Student: The target is the accessory Sec system protein Asp3 from Weissella koreensis. Its site mixes hydrophobic side chains with polar loops, charges and exposed backbone. How can a 69-residue minibinder cover the greasy parts while satisfying the polar groups?

The target sequence is: MDREYKFDISNGIHNNGFDNSAFNIEFNNSPLYGGDLLKNKDGSITLINPRFPSGKVIASWGNNHKSQGINSNIPLIFPGDIYKLKCDIEMDPNSSLILHIRMYRGSEEKIMIMHLNEQIIEFPSDFKFDSVLIELVNISNDELTFRNMSMVKVGKNNE

The starting binder is: MSKVLKVAEKVDEALGGNFDSVKIRPGGVIFRLKDYIITVVEISEEIYLLIYNKKTNKLDYMKIEVEDD

Backbone model:
């Protein structure tokens, strides 16, 4: 049975206050640098920032190794899992967003980076992580509208 | 000079001007080519070179150590 896990964009957005317990303890940021954040009537969120830095985290989901007990809207992800990413994000077609994915085993961290357009997330089977933090990172966007982002498990590398 | 700009200078030299445009932003430098987008970016204090293939949608990346010696 396929489960589709929706990333709640409002839960993932970094801001200056504790507005979502899963993410804001570790990240005292807003999406930021003088930009405007607009919450649309359909539940989508628009970020407008003509000087938004490259490499800054817009939103994150899951647990980091310091955020024990914080609610998360991503599933338990196991080594070797394969997910399909579905995105409904409006942006300039010449712009880029990436996922910067942190995987933890105790204090050990492994990083995986993918472009949103790759649409398949293949978690490594040879690193036995027990927790994951998924970070949405801006590269070159000045304006974004987040409508939906979701993932569904579609496979697993067999040992 | 920032580590991002130091690495971007090397990328510029390696490309030899063979790019359509370059955009410099806080924290990153983006080179646009016909079929690729090449980005030097700092993420969480690490410098990455990102090579995105626009035809295949595949991203290759590597962490870059910026040399001081």
């Amino acid at each position: 049975m396929d489960r589709e896990y929706k990333f709640d964009i409002s839960n993932g957005i970094h801001n200056n206050g504790f507005d979502n317990s899963a993410f804001n303890i570790e990240f005292n940021n807003s999406p930021l640098y003088g930009g405007d954040l607009l919450k649309n009537k359909d539940g989508s969120i628009t970020l407008i920032n003509p000087r938004f830095p490259s490499g800054k985290v817009i939103a994150s989901w899951g647990n980091n190794h310091k955020s024990q007990g914080i609610n998360s809207n991503i599933p338990l992800i196991f080594p070797g899992d394969i997910y399909k990413l579905k995105c409904d994000i409006e942006m300039d077609p010449n712009s880029s967003l990436i996922l910067h994915i942190r995987m933890y085993r105790g204090s050990e961290e492994k990083i995986m980076i993918m472009h949103l357009n790759e649409q398949i997330i293949e978690f490594p089977s040879d690193f036995k992580f027990d927790s994951v933090l998924i970070e949405l990172v801006n590269i070159s966007n000045d304006e974004l509208t987040f409508r939906n982002m979701s993932m569904v498990k579609v496979g697993k590398n067999n040992e | 000079m920032s580590k991002v700009l130091k690495v971007a200078e090397k990328v510029d030299e390696a490309l030899g001007g063979n790019f359509d445009s370059v955009k410099i932003r806080p924290g990153g430098v983006i080179f646009r080519l016909k079929d690729y987008i090449i980005t030097v970016v700092e993420i969480s204090e690490e410098i990455y070179l990102l090579i995105y293939n626009k035809k295949t949608n595949k991203l290759d990346y590597m962490k870059i150590e910026v040399e001081d010696d």

Tutor: We can compare each variant with the best design so far. All structures are predicted, and the verdicts on binding are computed from them, not measured.

Student: Does arginine in place of the binder's Tyr52, with isoleucine in place of Tyr61, make a stronger binder?

Tutor: No, it is predicted to be far weaker. Tyr52 rests against target His115 and hydrogen-bonds to Asn117, whereas arginine turns to the target's Pro93 to Ser96 loop. Ile61 still touches target Ile113, but loses tyrosine's bond to that backbone and its contact with Met112. Losing either ring may loosen the hold on this target strand.

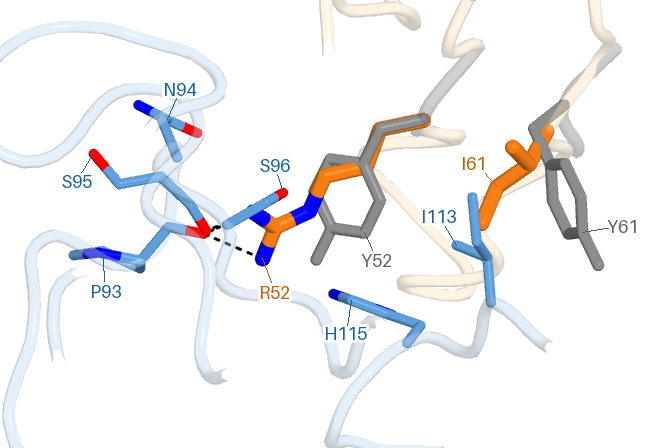
Arginine in place of Tyr52 and isoleucine in place of Tyr61 near target Asn94, Ile113 and His115, with old side chains gray, new ones orange and target residues blue. These views use one predicted model apiece and draw its polar contacts as dashes; the text counts only contacts that most of the models share.

Student: Consider glutamate in place of Val41 and glutamine in place of Tyr52. Do they raise, lower or preserve binding?

Tutor: They lower predicted binding sharply, and no reliable bound arrangement emerges. Val41 ordinarily sits against target Ser54 and Ile139, where burying a charge could be costly, though the ring at binder position 52 is gone too.

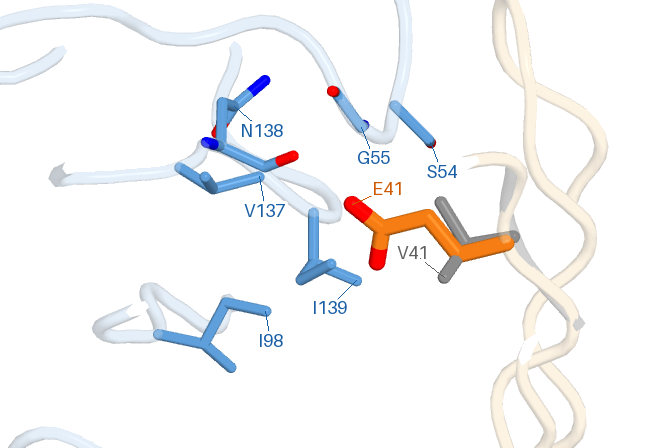
Glutamate in place of Val41, overlaid on the earlier pose near target Ser54 and Ile139.

Student: Can alanine in place of Gly27, with arginine in place of Tyr61, be regarded as beneficial?

Tutor: No, it is predicted to be highly detrimental, leaving the binder's placement uncertain. Gly27 lies in a loop grazing target Ser54, perhaps with little spare room, and arginine may suit target Met112 and Ile113 less than a ring does.

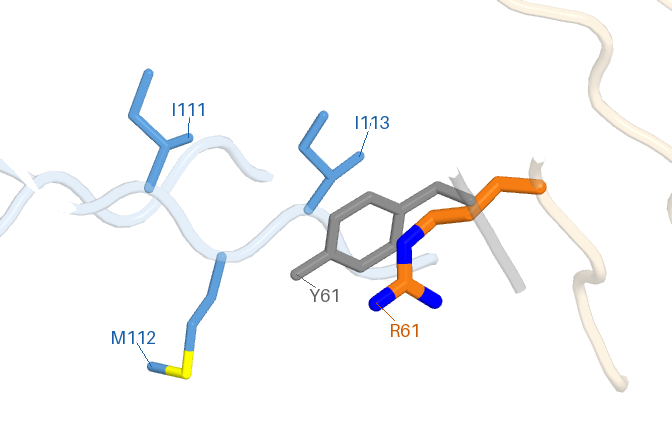
Arginine in place of Tyr61 beside target Ile111, Met112 and Ile113.

Student: Does the binder gain or lose affinity with alanine in place of Ile43 and isoleucine in place of Leu59?

Tutor: It loses a great deal of modelled affinity. Ile43 leans on target His100, which alanine scarcely reaches. Ile59 keeps leucine's contacts with target Met114 and His115 but misses Ile113, so both mutations thin the packing.

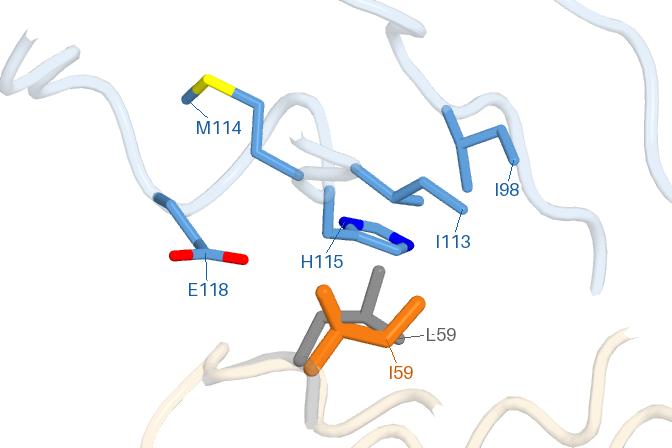
Isoleucine in place of Leu59 near target Ile113, Met114 and His115.

Student: Would isoleucine in place of Leu59, with lysine in place of Tyr61, bind more tightly or more loosely?

Tutor: Much more loosely, by prediction, with no dependable pose to inspect. Both original residues cover target Ile113 from the same binder strand, so altered branching and a new charge plausibly disturb that cover.

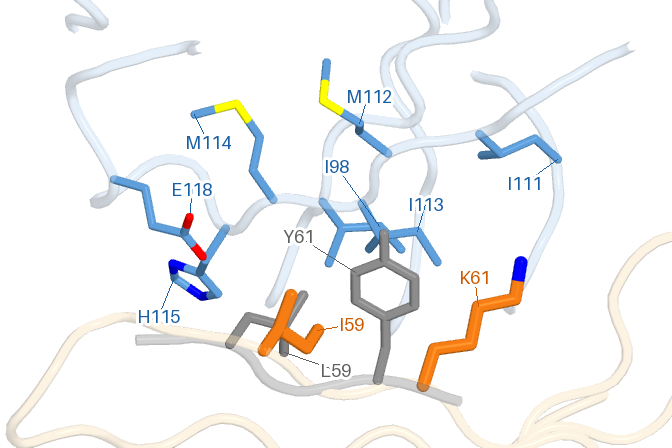
Isoleucine in place of Leu59 and lysine in place of Tyr61 along target Ile111 to His115.

Student: Tighter or looser after glutamate in place of Arg25 and isoleucine in place of Arg32?

Tutor: Neither, really, in the prediction. Arg25 forms a salt bridge with target Asp142 and bonds to the target backbone at Phe52 and Asn141. Glutamate gives these up and brings a like charge near Asp142. Ile32 preserves contact with target Asn94, which binder Ile37 and Lys54 now also engage, possibly compensating. The starting binder remains the best design so far.

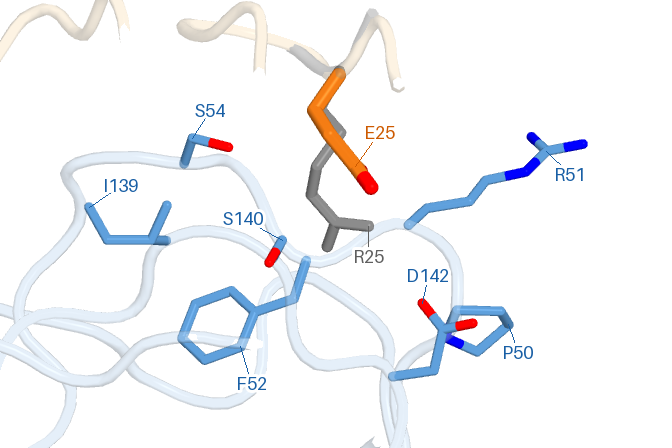
Glutamate in place of Arg25 near target Phe52, Ser140 and Asp142.

Student: Is the binder stronger with serine in place of Pro26 and alanine in place of Val41?

Tutor: No, it is predicted to be weaker. Serine retains the loop's contact with target Pro53 and its backbone bond to Ser54. Alanine only brushes target Ser54 and Ile139, which suggests that the missing valine bulk matters.

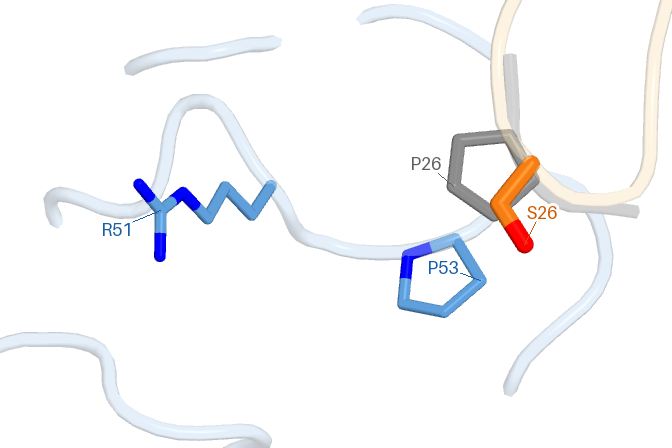
Serine in place of Pro26 beside target Arg51 and Pro53.

Student: Consider leucine in place of Ile43 and alanine in place of Leu59. What happens to binding?

Tutor: Computed binding falls steeply. Leu43 shifts from target His100 to Gly55 and Ile98. Ala59 keeps its backbone bond to target Glu118 but loses the packing against Ile113, Met114 and His115, a stretch that a methyl group is probably too small to cover.

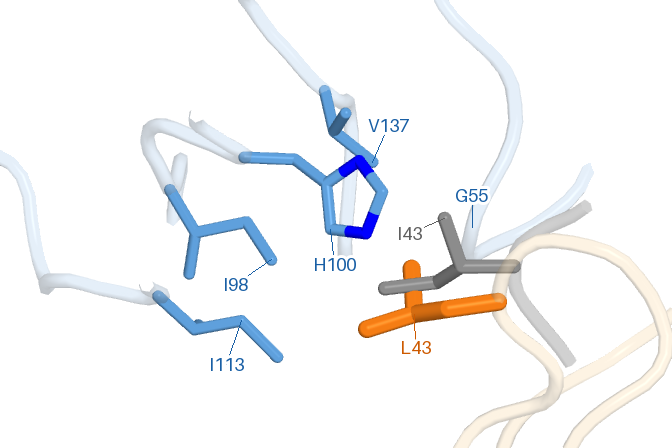
Leucine in place of Ile43 among target Gly55, Ile98 and His100.

Student: Are valine in place of Ile37 and phenylalanine in place of Tyr52 beneficial?

Tutor: No, they are predicted to be inconsequential, and neither is kept. Ile37 only skims target Asn94 and Ser96, so valine has little to lose. Phenylalanine drops the hydrogen bond to target Asn117 yet lies against both it and His115, suggesting that the ring matters more than the hydroxyl.

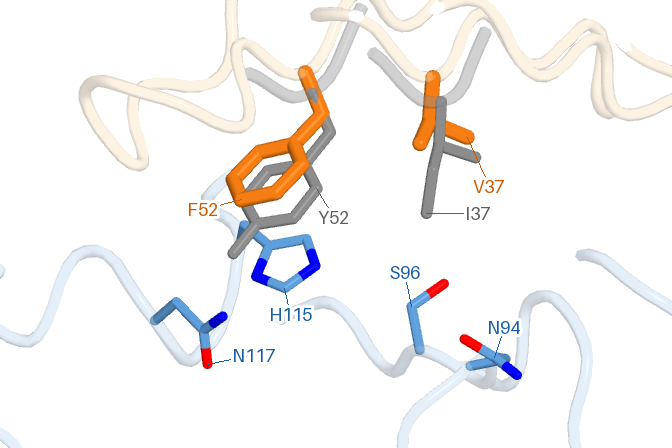
Phenylalanine in place of Tyr52 and valine in place of Ile37 near target Asn94, Ser96, His115 and Asn117.

Student: Is affinity gained or lost with leucine in place of Val41 and phenylalanine in place of Leu59?

Tutor: A large loss is predicted, and the binder finds no convincing placement. Both side chains stay hydrophobic but grow, so crowding near target Ile139 or Ile113 is a possible cause.

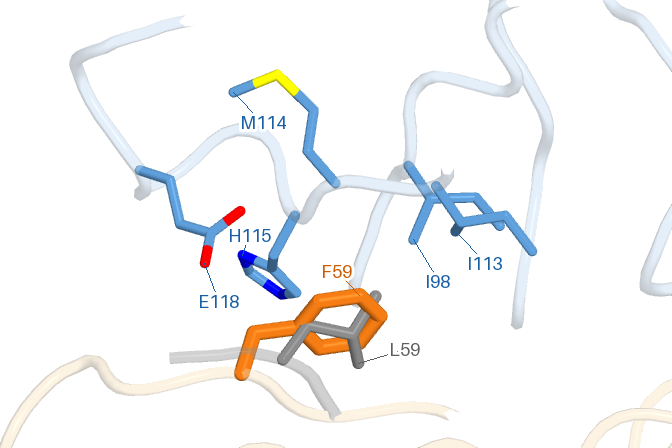
Phenylalanine in place of Leu59 near target Ile113, Met114 and His115.

Student: Would isoleucine in place of Arg25, with serine in place of Tyr52, hold the target more tightly or more loosely?

Tutor: Far more loosely, as modelled. Ile25 trades arginine's polar bonds for contact with target Ser54. Ser52 hydrogen-bonds to target His115 but no longer packs against it. Since an earlier step tolerates losing Arg25, the missing ring is the likelier cause.

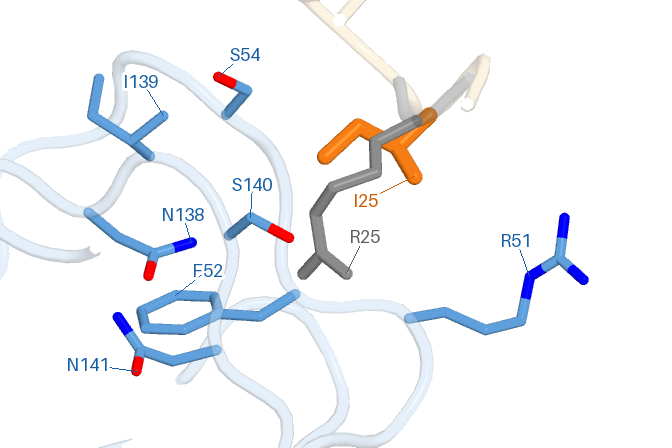
Isoleucine in place of Arg25 near target Phe52, Ser54 and Asn141.

Student: Tighter or looser after arginine in place of Glu46 and tryptophan in place of Tyr61?

Tutor: Tighter, by prediction, and this becomes the best design so far. Glu46 has no steady partner, whereas arginine forms a salt bridge with target Glu109, despite nearby Arg102. Tryptophan keeps tyrosine's packing and its bond to the target's Ile113 backbone, while its larger ring reaches Ile111. Binder Tyr48 also gains a bond to target His100, though binder Leu59 loses its bond to target Glu118. Either mutation could drive the gain.

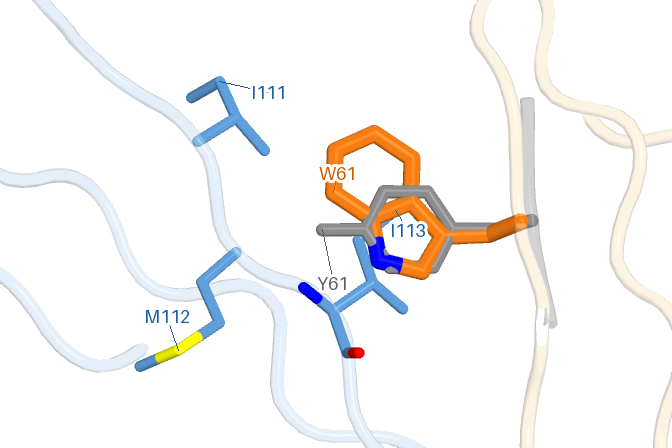
Tryptophan in place of Tyr61 beside target Ile111, Met112 and Ile113.

Student: Is that design stronger with isoleucine in place of Gly27 and valine in place of Ile37?

Tutor: No, it is predicted to be much weaker, with no trustworthy pose. Valine at 37 is tolerated in an earlier step, so suspicion falls on replacing glycine, whose small size or flexibility may suit the loop beside target Ser54.

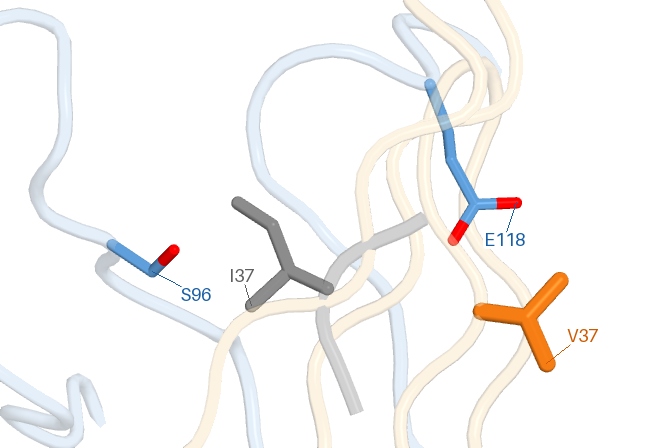
Valine in place of Ile37, overlaid on the earlier pose near target Ser96 and Glu118.

Student: Consider tryptophan in place of Arg46 and phenylalanine in place of Leu50. Is binding raised, lowered or preserved?

Tutor: It is greatly lowered in the prediction. Phe50 extends leucine's contact with target Ile113 to Ile98 and Ile139, but Trp46 finds no lasting partner. The salt bridge to target Glu109 disappears, as does binder Tyr48's bond to target His100. The extra hydrophobic contact apparently does not compensate.

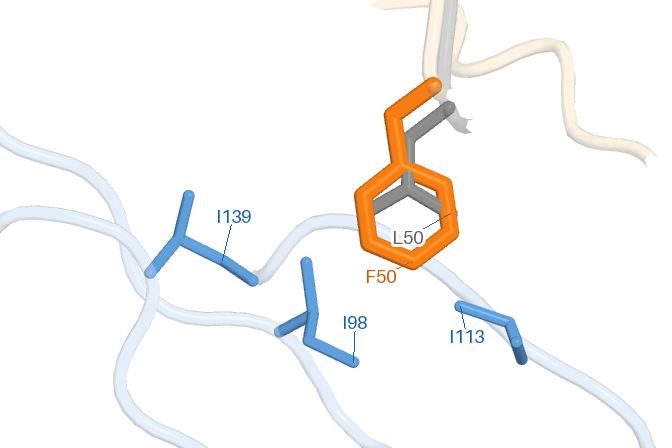
Phenylalanine in place of Leu50 among target Ile98, Ile113 and Ile139.

Student: Can isoleucine in place of Glu9, with glutamate in place of Pro26, be regarded as beneficial?

Tutor: Yes, it is predicted to be beneficial, and both mutations carry forward. Position 9, in a binder helix, has no steady target contact before or after. Glu26 keeps proline's contact with target Pro53 and its backbone bond to Ser54. The contacts do not explain this gain.

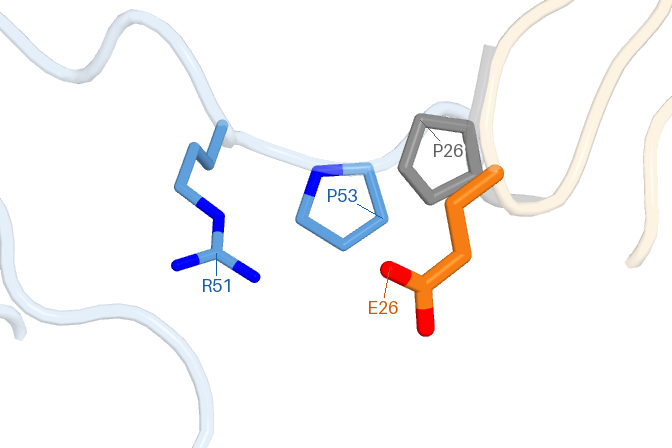
Glutamate in place of Pro26 beside target Arg51 and Pro53.

Student: Does this design gain or lose affinity with glutamate in place of Val41 and methionine in place of Tyr52?

Tutor: It loses predicted affinity heavily, and its pose is unresolved. Again, a charge replaces the valine facing target Ile139 while the ring against target His115 is removed, and either could be responsible.

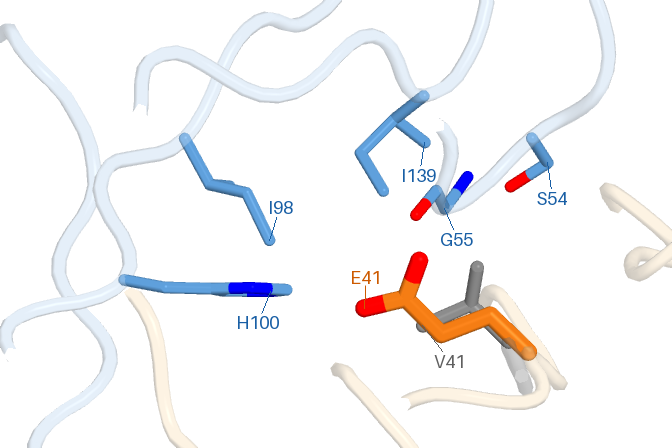
Glutamate in place of Val41 near target Ser54, Ile98 and Ile139.

Student: Which design is best overall?

Tutor: The predictions favor the one carrying Ile9, Glu26, Arg46 and Trp61, whose interface is confidently modelled and expected to bind better than the start.

Its sequence is: MSKVLKVAIKVDEALGGNFDSVKIREGGVIFRLKDYIITVVEISERIYLLIYNKKTNKLDWMKIEVEDD

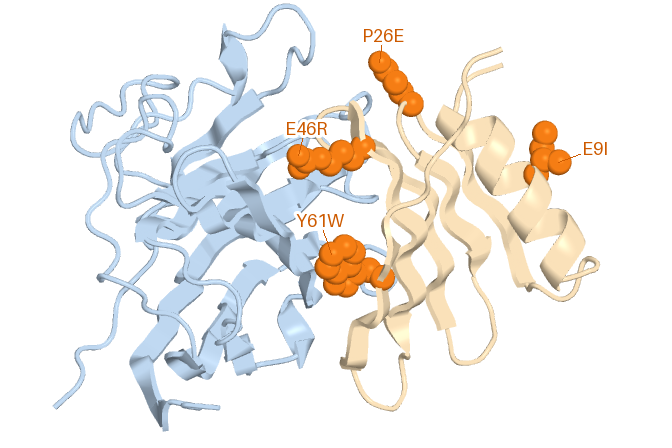
The whole final complex, with the target pale blue, the binder pale orange and side chains that differ from the start as orange spheres.

Student: What does this target want from a binder?

Tutor: The predictions favor closely fitted hydrophobic cover over the target's Ile111 to His115 strand and Ile139. On the binder, that means valine at 41, isoleucine at 43, leucine at 50 and 59, an aromatic ring at 52, and at 61 an aromatic side chain able to hydrogen-bond to the target backbone. They also favor glycine at 27 and arginine at 46, facing target Glu109, while binder positions 25, 26, 32 and 37 appear more forgiving.

Because the mutations come in pairs, these individual preferences are inferences. The predictions argue against charge at 41 or 61, against removing the ring at 52, and against shrinking, enlarging or rebranching the central aliphatic side chains.